A tryptophan projecting from a helix, with phenylalanine-bearing loops nearby, was the most distinctive residue of the site addressed on an ABC transporter from Lachnospiraceae. A 63-residue minibinder was varied against this surface, each variant being built on the best design so far. All structures and outcomes described here were computed, and none was confirmed by experiment.

The target sequence was: MIQLEHIKKTYGESVIFRDFSLEIQDGEWIELCGNSGVGKTTLLQMMMGFVCQDQGRILGVPKKISAVFQENRLFETFSVRKNLWLASPKESEKKRLEILKAMELFTYADQNVETLSGGQRRRVAIAMMLARNADLYVLDEAFQGLDDEIKEKVMQTVKESLTGKTAIFVTHSESERVFFGGRKVELLLTGNT

The starting binder sequence was: MRFITEKEKKEIEKLYQEMLEKYLKKGIDEDDVFNKLIEILKEKYSKAVIVPDKDDAGFFIDV

In the starting model, the binder's two helices lay against target F75, F78, K82 and W85. Its strands and loops reached a neighbouring surface that included target F50, F69, R73, R132 and the strand from I65 to A67.

The first variant combined K to G at position 9 with E to L at position 13 and, relative to the starting design, was predicted to be a far poorer binder. In the binder's first helix, K9 had hydrogen-bonded to the backbone of target L74, and E13 to target T77 and the backbone of E76 and T77. Neither new side chain could supply such bonds, but the variant could not be placed reliably and the two effects could not be separated.

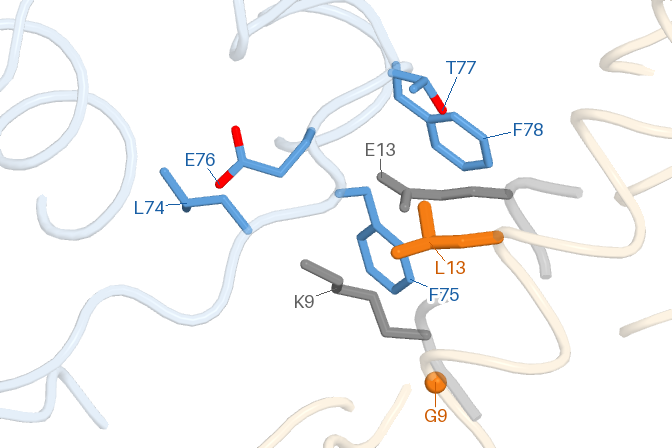
K to G at position 9 and E to L at position 13 beside target L74 to F78, with old side chains in gray, new ones in orange and target residues in blue. Each close-up shows one of several predicted models, with close polar atoms joined by dashes; the text counts only contacts that most of the models share.

Introduced together, A to L at position 57 and F to Q at position 60 improved the predicted affinity. Binder loop residue 57 left target R73 to lie against Q45, F50 and F69. In the binder's second strand, F60 had rested on target S66, A67 and F69, whereas Q60 hydrogen-bonded to the backbone of I65 and A67 and, through its own backbone, to R132. An amide suits the exposed edge of a strand, although either change could have produced the gain. Both were carried forward.

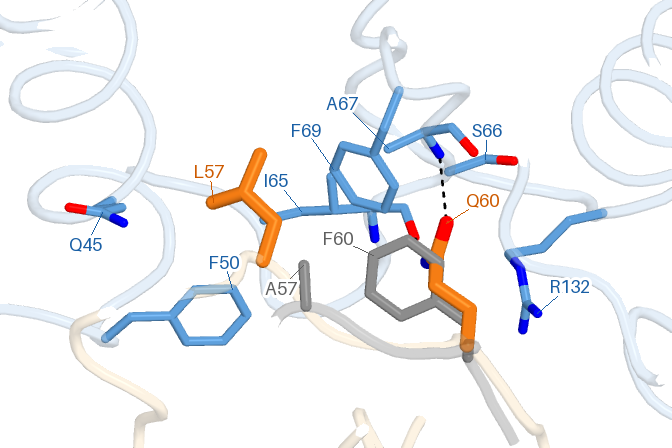
A to L at position 57 and F to Q at position 60, with target Q45, F50, I65 to A67, F69 and R132.

The form with L to F at position 57 and D to V at position 62 performed worse in prediction than the best design so far. Binder F57 only grazed target F69, while V62 lost the aspartate's contact with target P89 and its backbone bond to L86. The binder shifted, and either change might have been responsible.

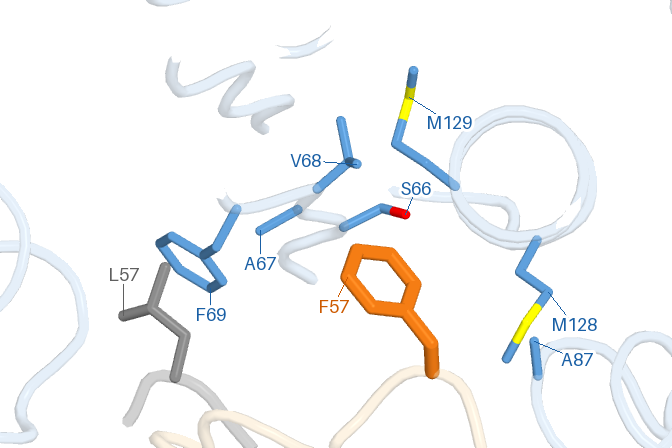
L to F at position 57, with the earlier binder superimposed on the new pose, near target A67, F69, A87 and M128.

The modelled complex suggested that Q to K at position 60 loosened binding. Lysine found no stable partner, the bonds to target I65 and A67 disappeared, and the binder moved. Glutamine can both donate and accept hydrogen bonds, whereas the lysine side chain only donates and may also have been repelled by target R132.

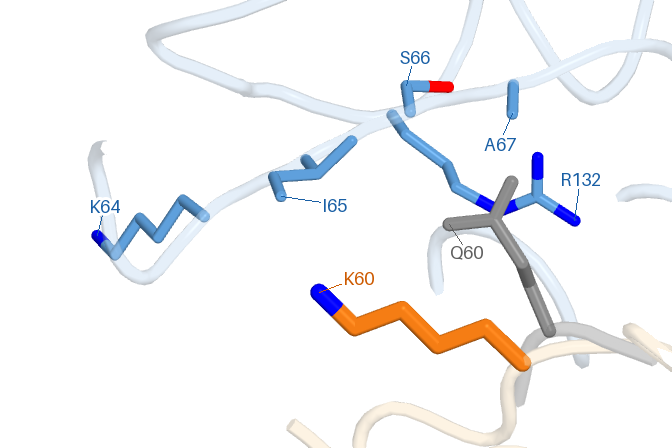
Q to K at position 60 beside target K64 to A67 and R132.

Relative to the best design so far, L to Q at position 37 made a poorer predicted binder. The leucine, in the binder's second helix, had leaned on target F78, and glutamine kept no lasting contact. A polar amide was probably a poor cover for that aromatic ring.

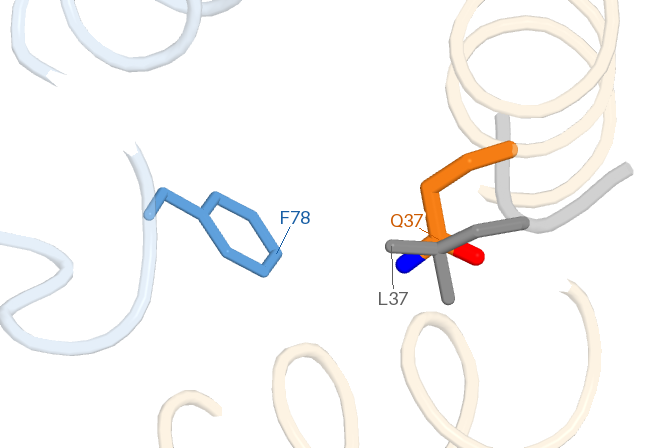
L to Q at position 37 beside target F78.

Introduced into the first helix, K to R at position 9 improved the computed affinity and was retained. Arginine stayed against target F75 but gave up the bond to the L74 backbone, and binder P52 lost contact with target F50. These contacts did not explain the gain, although they implied that the L74 bond was dispensable.

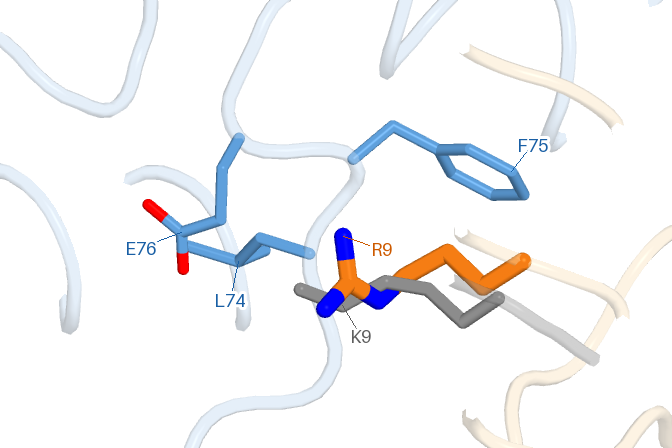
K to R at position 9 with target L74, F75 and E76.

The variant with G to V at position 58 was predicted to perform on a par with the best design so far, and was not kept. Glycine, in the binder's second strand, had only brushed target R73; valine formed a backbone hydrogen bond to it and touched target F50. Losses elsewhere, including the contact of binder L57 with that same F50, may have offset these additions.

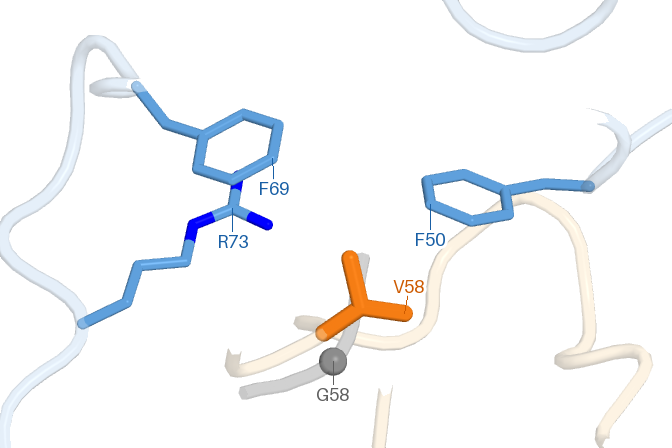
G to V at position 58 with target F50, F69 and R73.

Modelling suggested that F to Y at position 3, together with V to P at position 51, left binding essentially unchanged. In the binder's first strand, Y3 still met target M48 and F50 but no longer F69, while loop residue P51 lay on target F50 as valine had. Most of the nonpolar contact thus survived, and neither change was adopted.

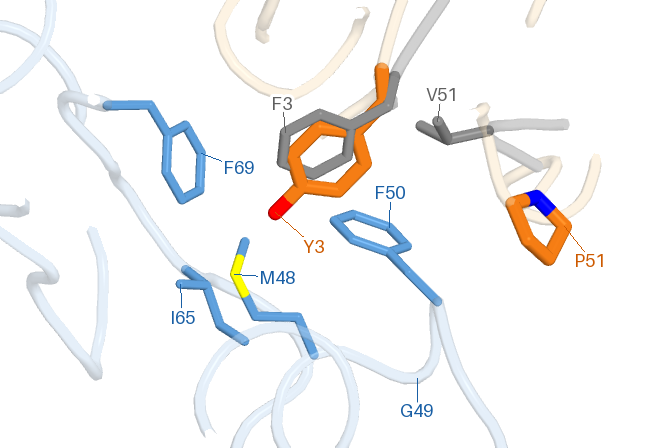
F to Y at position 3 and V to P at position 51, with target M48, F50, I65 and F69.

Compared with the best design so far, E to K at position 13 with V to I at position 51 gave a far poorer predicted binder, for which no dependable arrangement emerged. Binder E13 had bonded to the backbone of target E76 and T77, and binder V51 had touched target F50. Reversing the charge was the more drastic change and the likelier cause, but it was not tested alone.

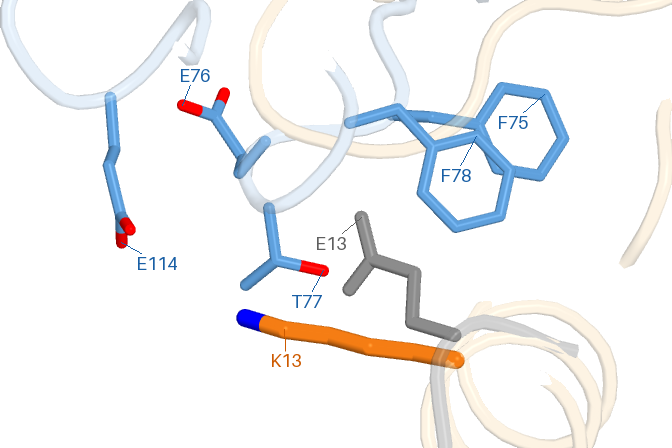
E to K at position 13, with the variant superimposed on the earlier pose, near target F75 to F78 and E114.

Placed in a binder loop, K to P at position 54 severely compromised the predicted affinity. Lysine had lain against target Y11 while its backbone hydrogen-bonded to Q45. Proline held neither contact, and the binder was displaced. Its ring removes the backbone amide hydrogen and restricts the chain, either of which could have disrupted this loop.

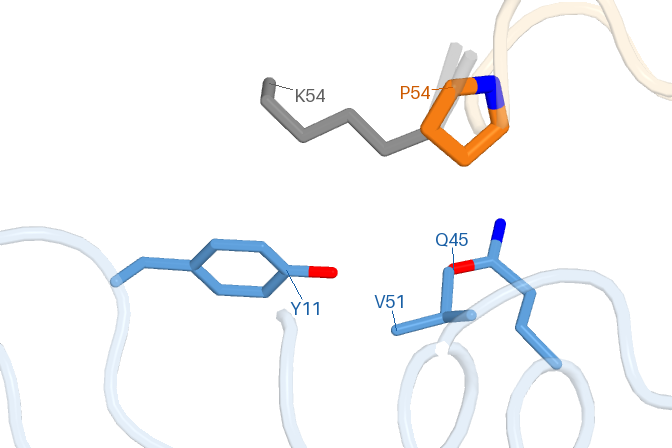
K to P at position 54 with target Y11, Q45 and V51.

The form carrying G to V at position 58 and F to Y at position 59 roughly matched the best design so far in prediction, and was set aside. Binder Y59 preserved the contacts with target R73 and L74. Binder V58 again engaged target F50 and R73 as binder L57 withdrew from F50 and F69, suggesting that the two neighbours competed for one surface.

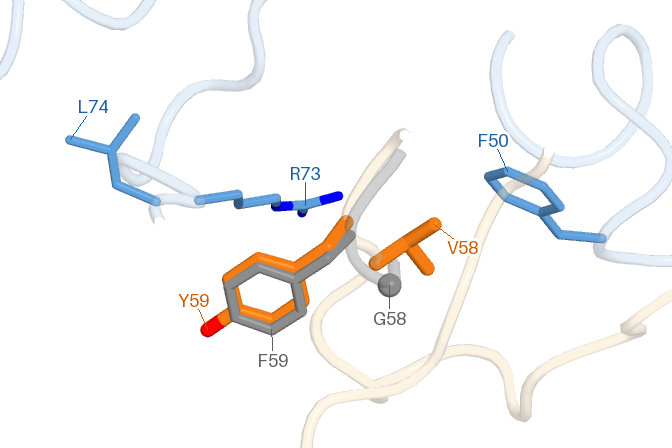
G to V at position 58 and F to Y at position 59, with target F50, R73 and L74.

According to the model, E to S at position 13 with D to F at position 31 greatly loosened binding, leaving the binder's placement uncertain. Binder E13 had engaged the target loop from F75 to F78, and D31, in the second helix, had touched target W85. Serine may have been too short to reach the loop, although the bulk of the new phenylalanine could also have contributed.

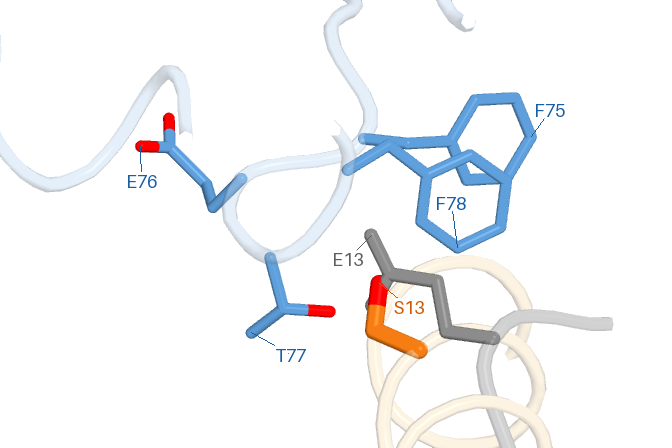
E to S at position 13 beside target F75 to F78.

Relative to the best design so far, Q to T at position 60 made a much poorer predicted binder. The hydrogen bonds to target I65, A67 and R132 gave way to glancing contacts with L86, A87 and R132, and the repositioned binder lost contacts with target W85 and P89. Polarity alone was apparently insufficient, since the short, branched threonine lacked the reach and the amide of glutamine.

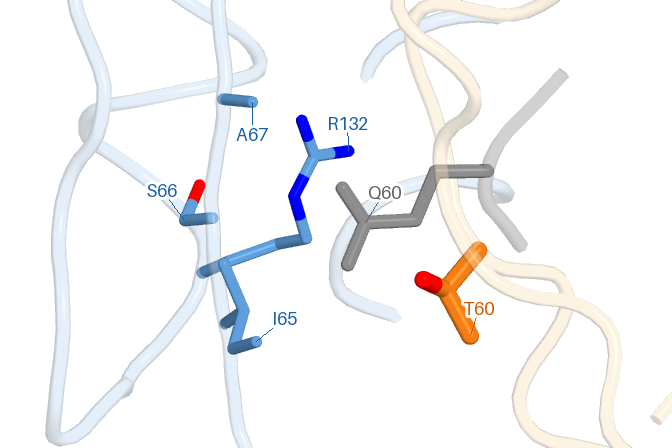
Q to T at position 60 with target I65 to A67 and R132.

Introduced alone, F to Y at position 59 conserved the predicted affinity and was not taken forward. Either ring sat against target R73 and L74, so the added hydroxyl appeared to be tolerated without offering an advantage.

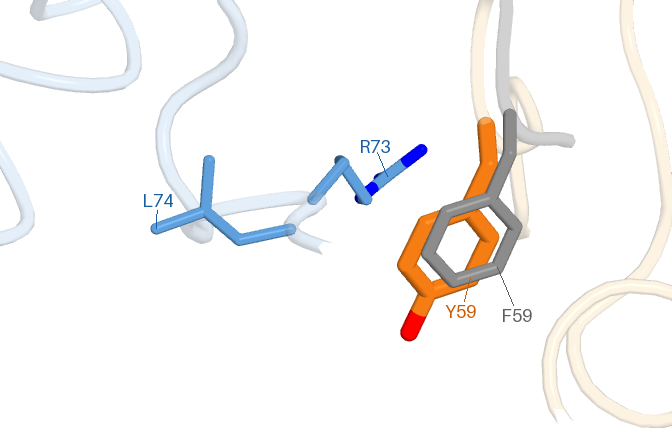
F to Y at position 59 beside target R73 and L74.

The form with I to P at position 12 and F to V at position 34 was predicted to perform far worse than the best design so far, and its position on the target could not be settled. Binder I12 had covered target F75 and F78, and binder F34 had spanned target F78, K82 and W85. Proline may have broken the first helix, while valine offered less nonpolar surface on the second, but the share of each remained unknown.

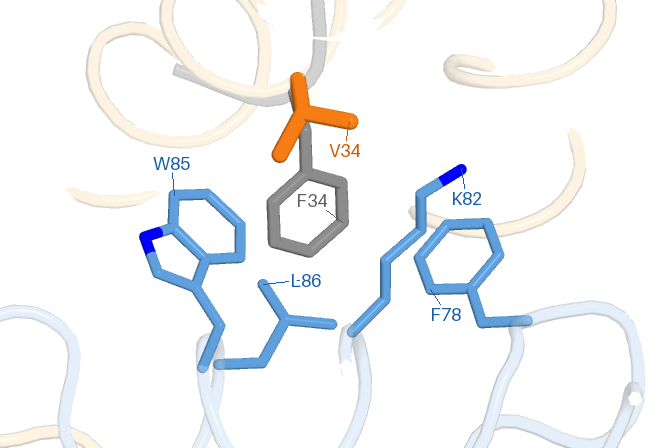
F to V at position 34 with target F78, K82, W85 and L86.

The modelled complex suggested that L to K at position 57 with G to V at position 58 tightened binding relative to the best design so far, and both changes were kept. Binder K57 lay along target R73, vacating F50 and F69, which binder V58 now covered while forming its backbone bond to R73. Because valine alone had been neutral, the gain seemed to require the lysine, perhaps because it relieved competition for the aromatic patch. Lysine was not tested without the valine.

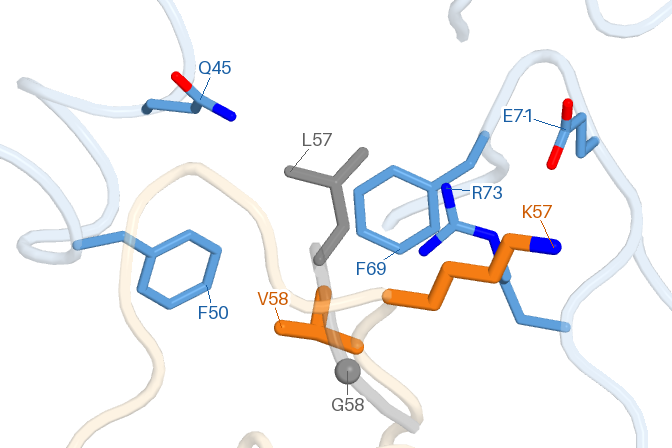
L to K at position 57 and G to V at position 58, with target Q45, F50, F69, E71 and R73.

Relative to the best design so far, E to G at position 13 with F to Y at position 34 made a far poorer predicted binder. Binder Y34 retained the contacts of phenylalanine and added hydrogen bonds to the backbone of target K82 and L86. Binder G13, however, lost the bonds to target E76 and T77 and only skimmed T77 and F78, while binder I12 parted from F78. Glycine, which also tends to destabilise helices, was the more plausible cause, although it was not isolated.

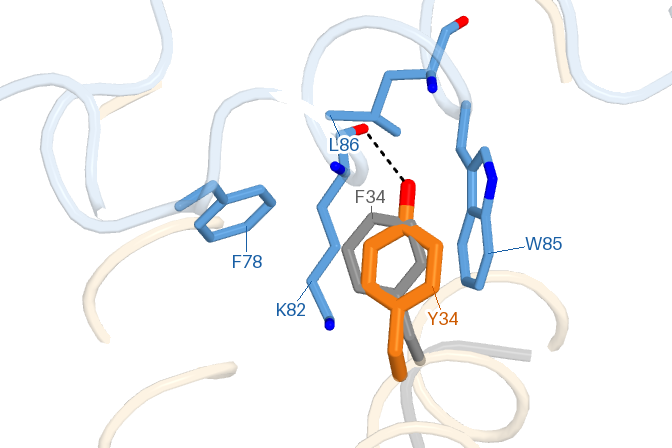
F to Y at position 34 with target F78, K82, W85 and L86.

The best design overall carried K to R at position 9, A to K at position 57, G to V at position 58 and F to Q at position 60. It was predicted to be a far better binder than the starting design, and its interface was modelled with confidence.

Its sequence was: MRFITEKERKEIEKLYQEMLEKYLKKGIDEDDVFNKLIEILKEKYSKAVIVPDKDDKVFQIDV

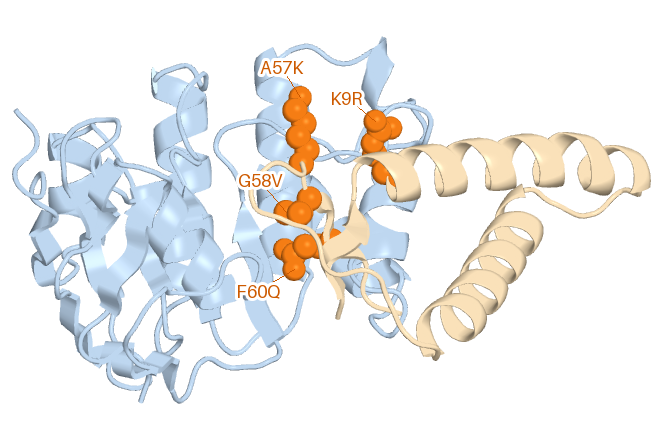
The final complex, with the target in pale blue, the binder in pale orange and the side chains that differ from the start as orange spheres.

Taken together, the predictions favoured a binder that covered the target's aromatic residues with nonpolar side chains and hydrogen-bonded to the backbone beside them. On the binder's helices, I12, F34 and L37 covered the patch formed by target F75, F78 and W85, and arginine was preferred to lysine at position 9. Glutamate appeared to suit position 13, where it bonded to target E76 and T77: every variant lacking it fared far worse, although each also carried a second change.

On the binder's second strand, the predictions favoured glutamine at position 60, with an amide able to reach the backbone of target I65 and A67. They favoured valine at position 58, against target F50 and F69, when lysine occupied position 57, and accepted either phenylalanine or tyrosine at position 59. They argued against lysine or threonine at position 60, glutamine at position 37 and proline at position 54, and against proline at position 12 combined with valine at position 34.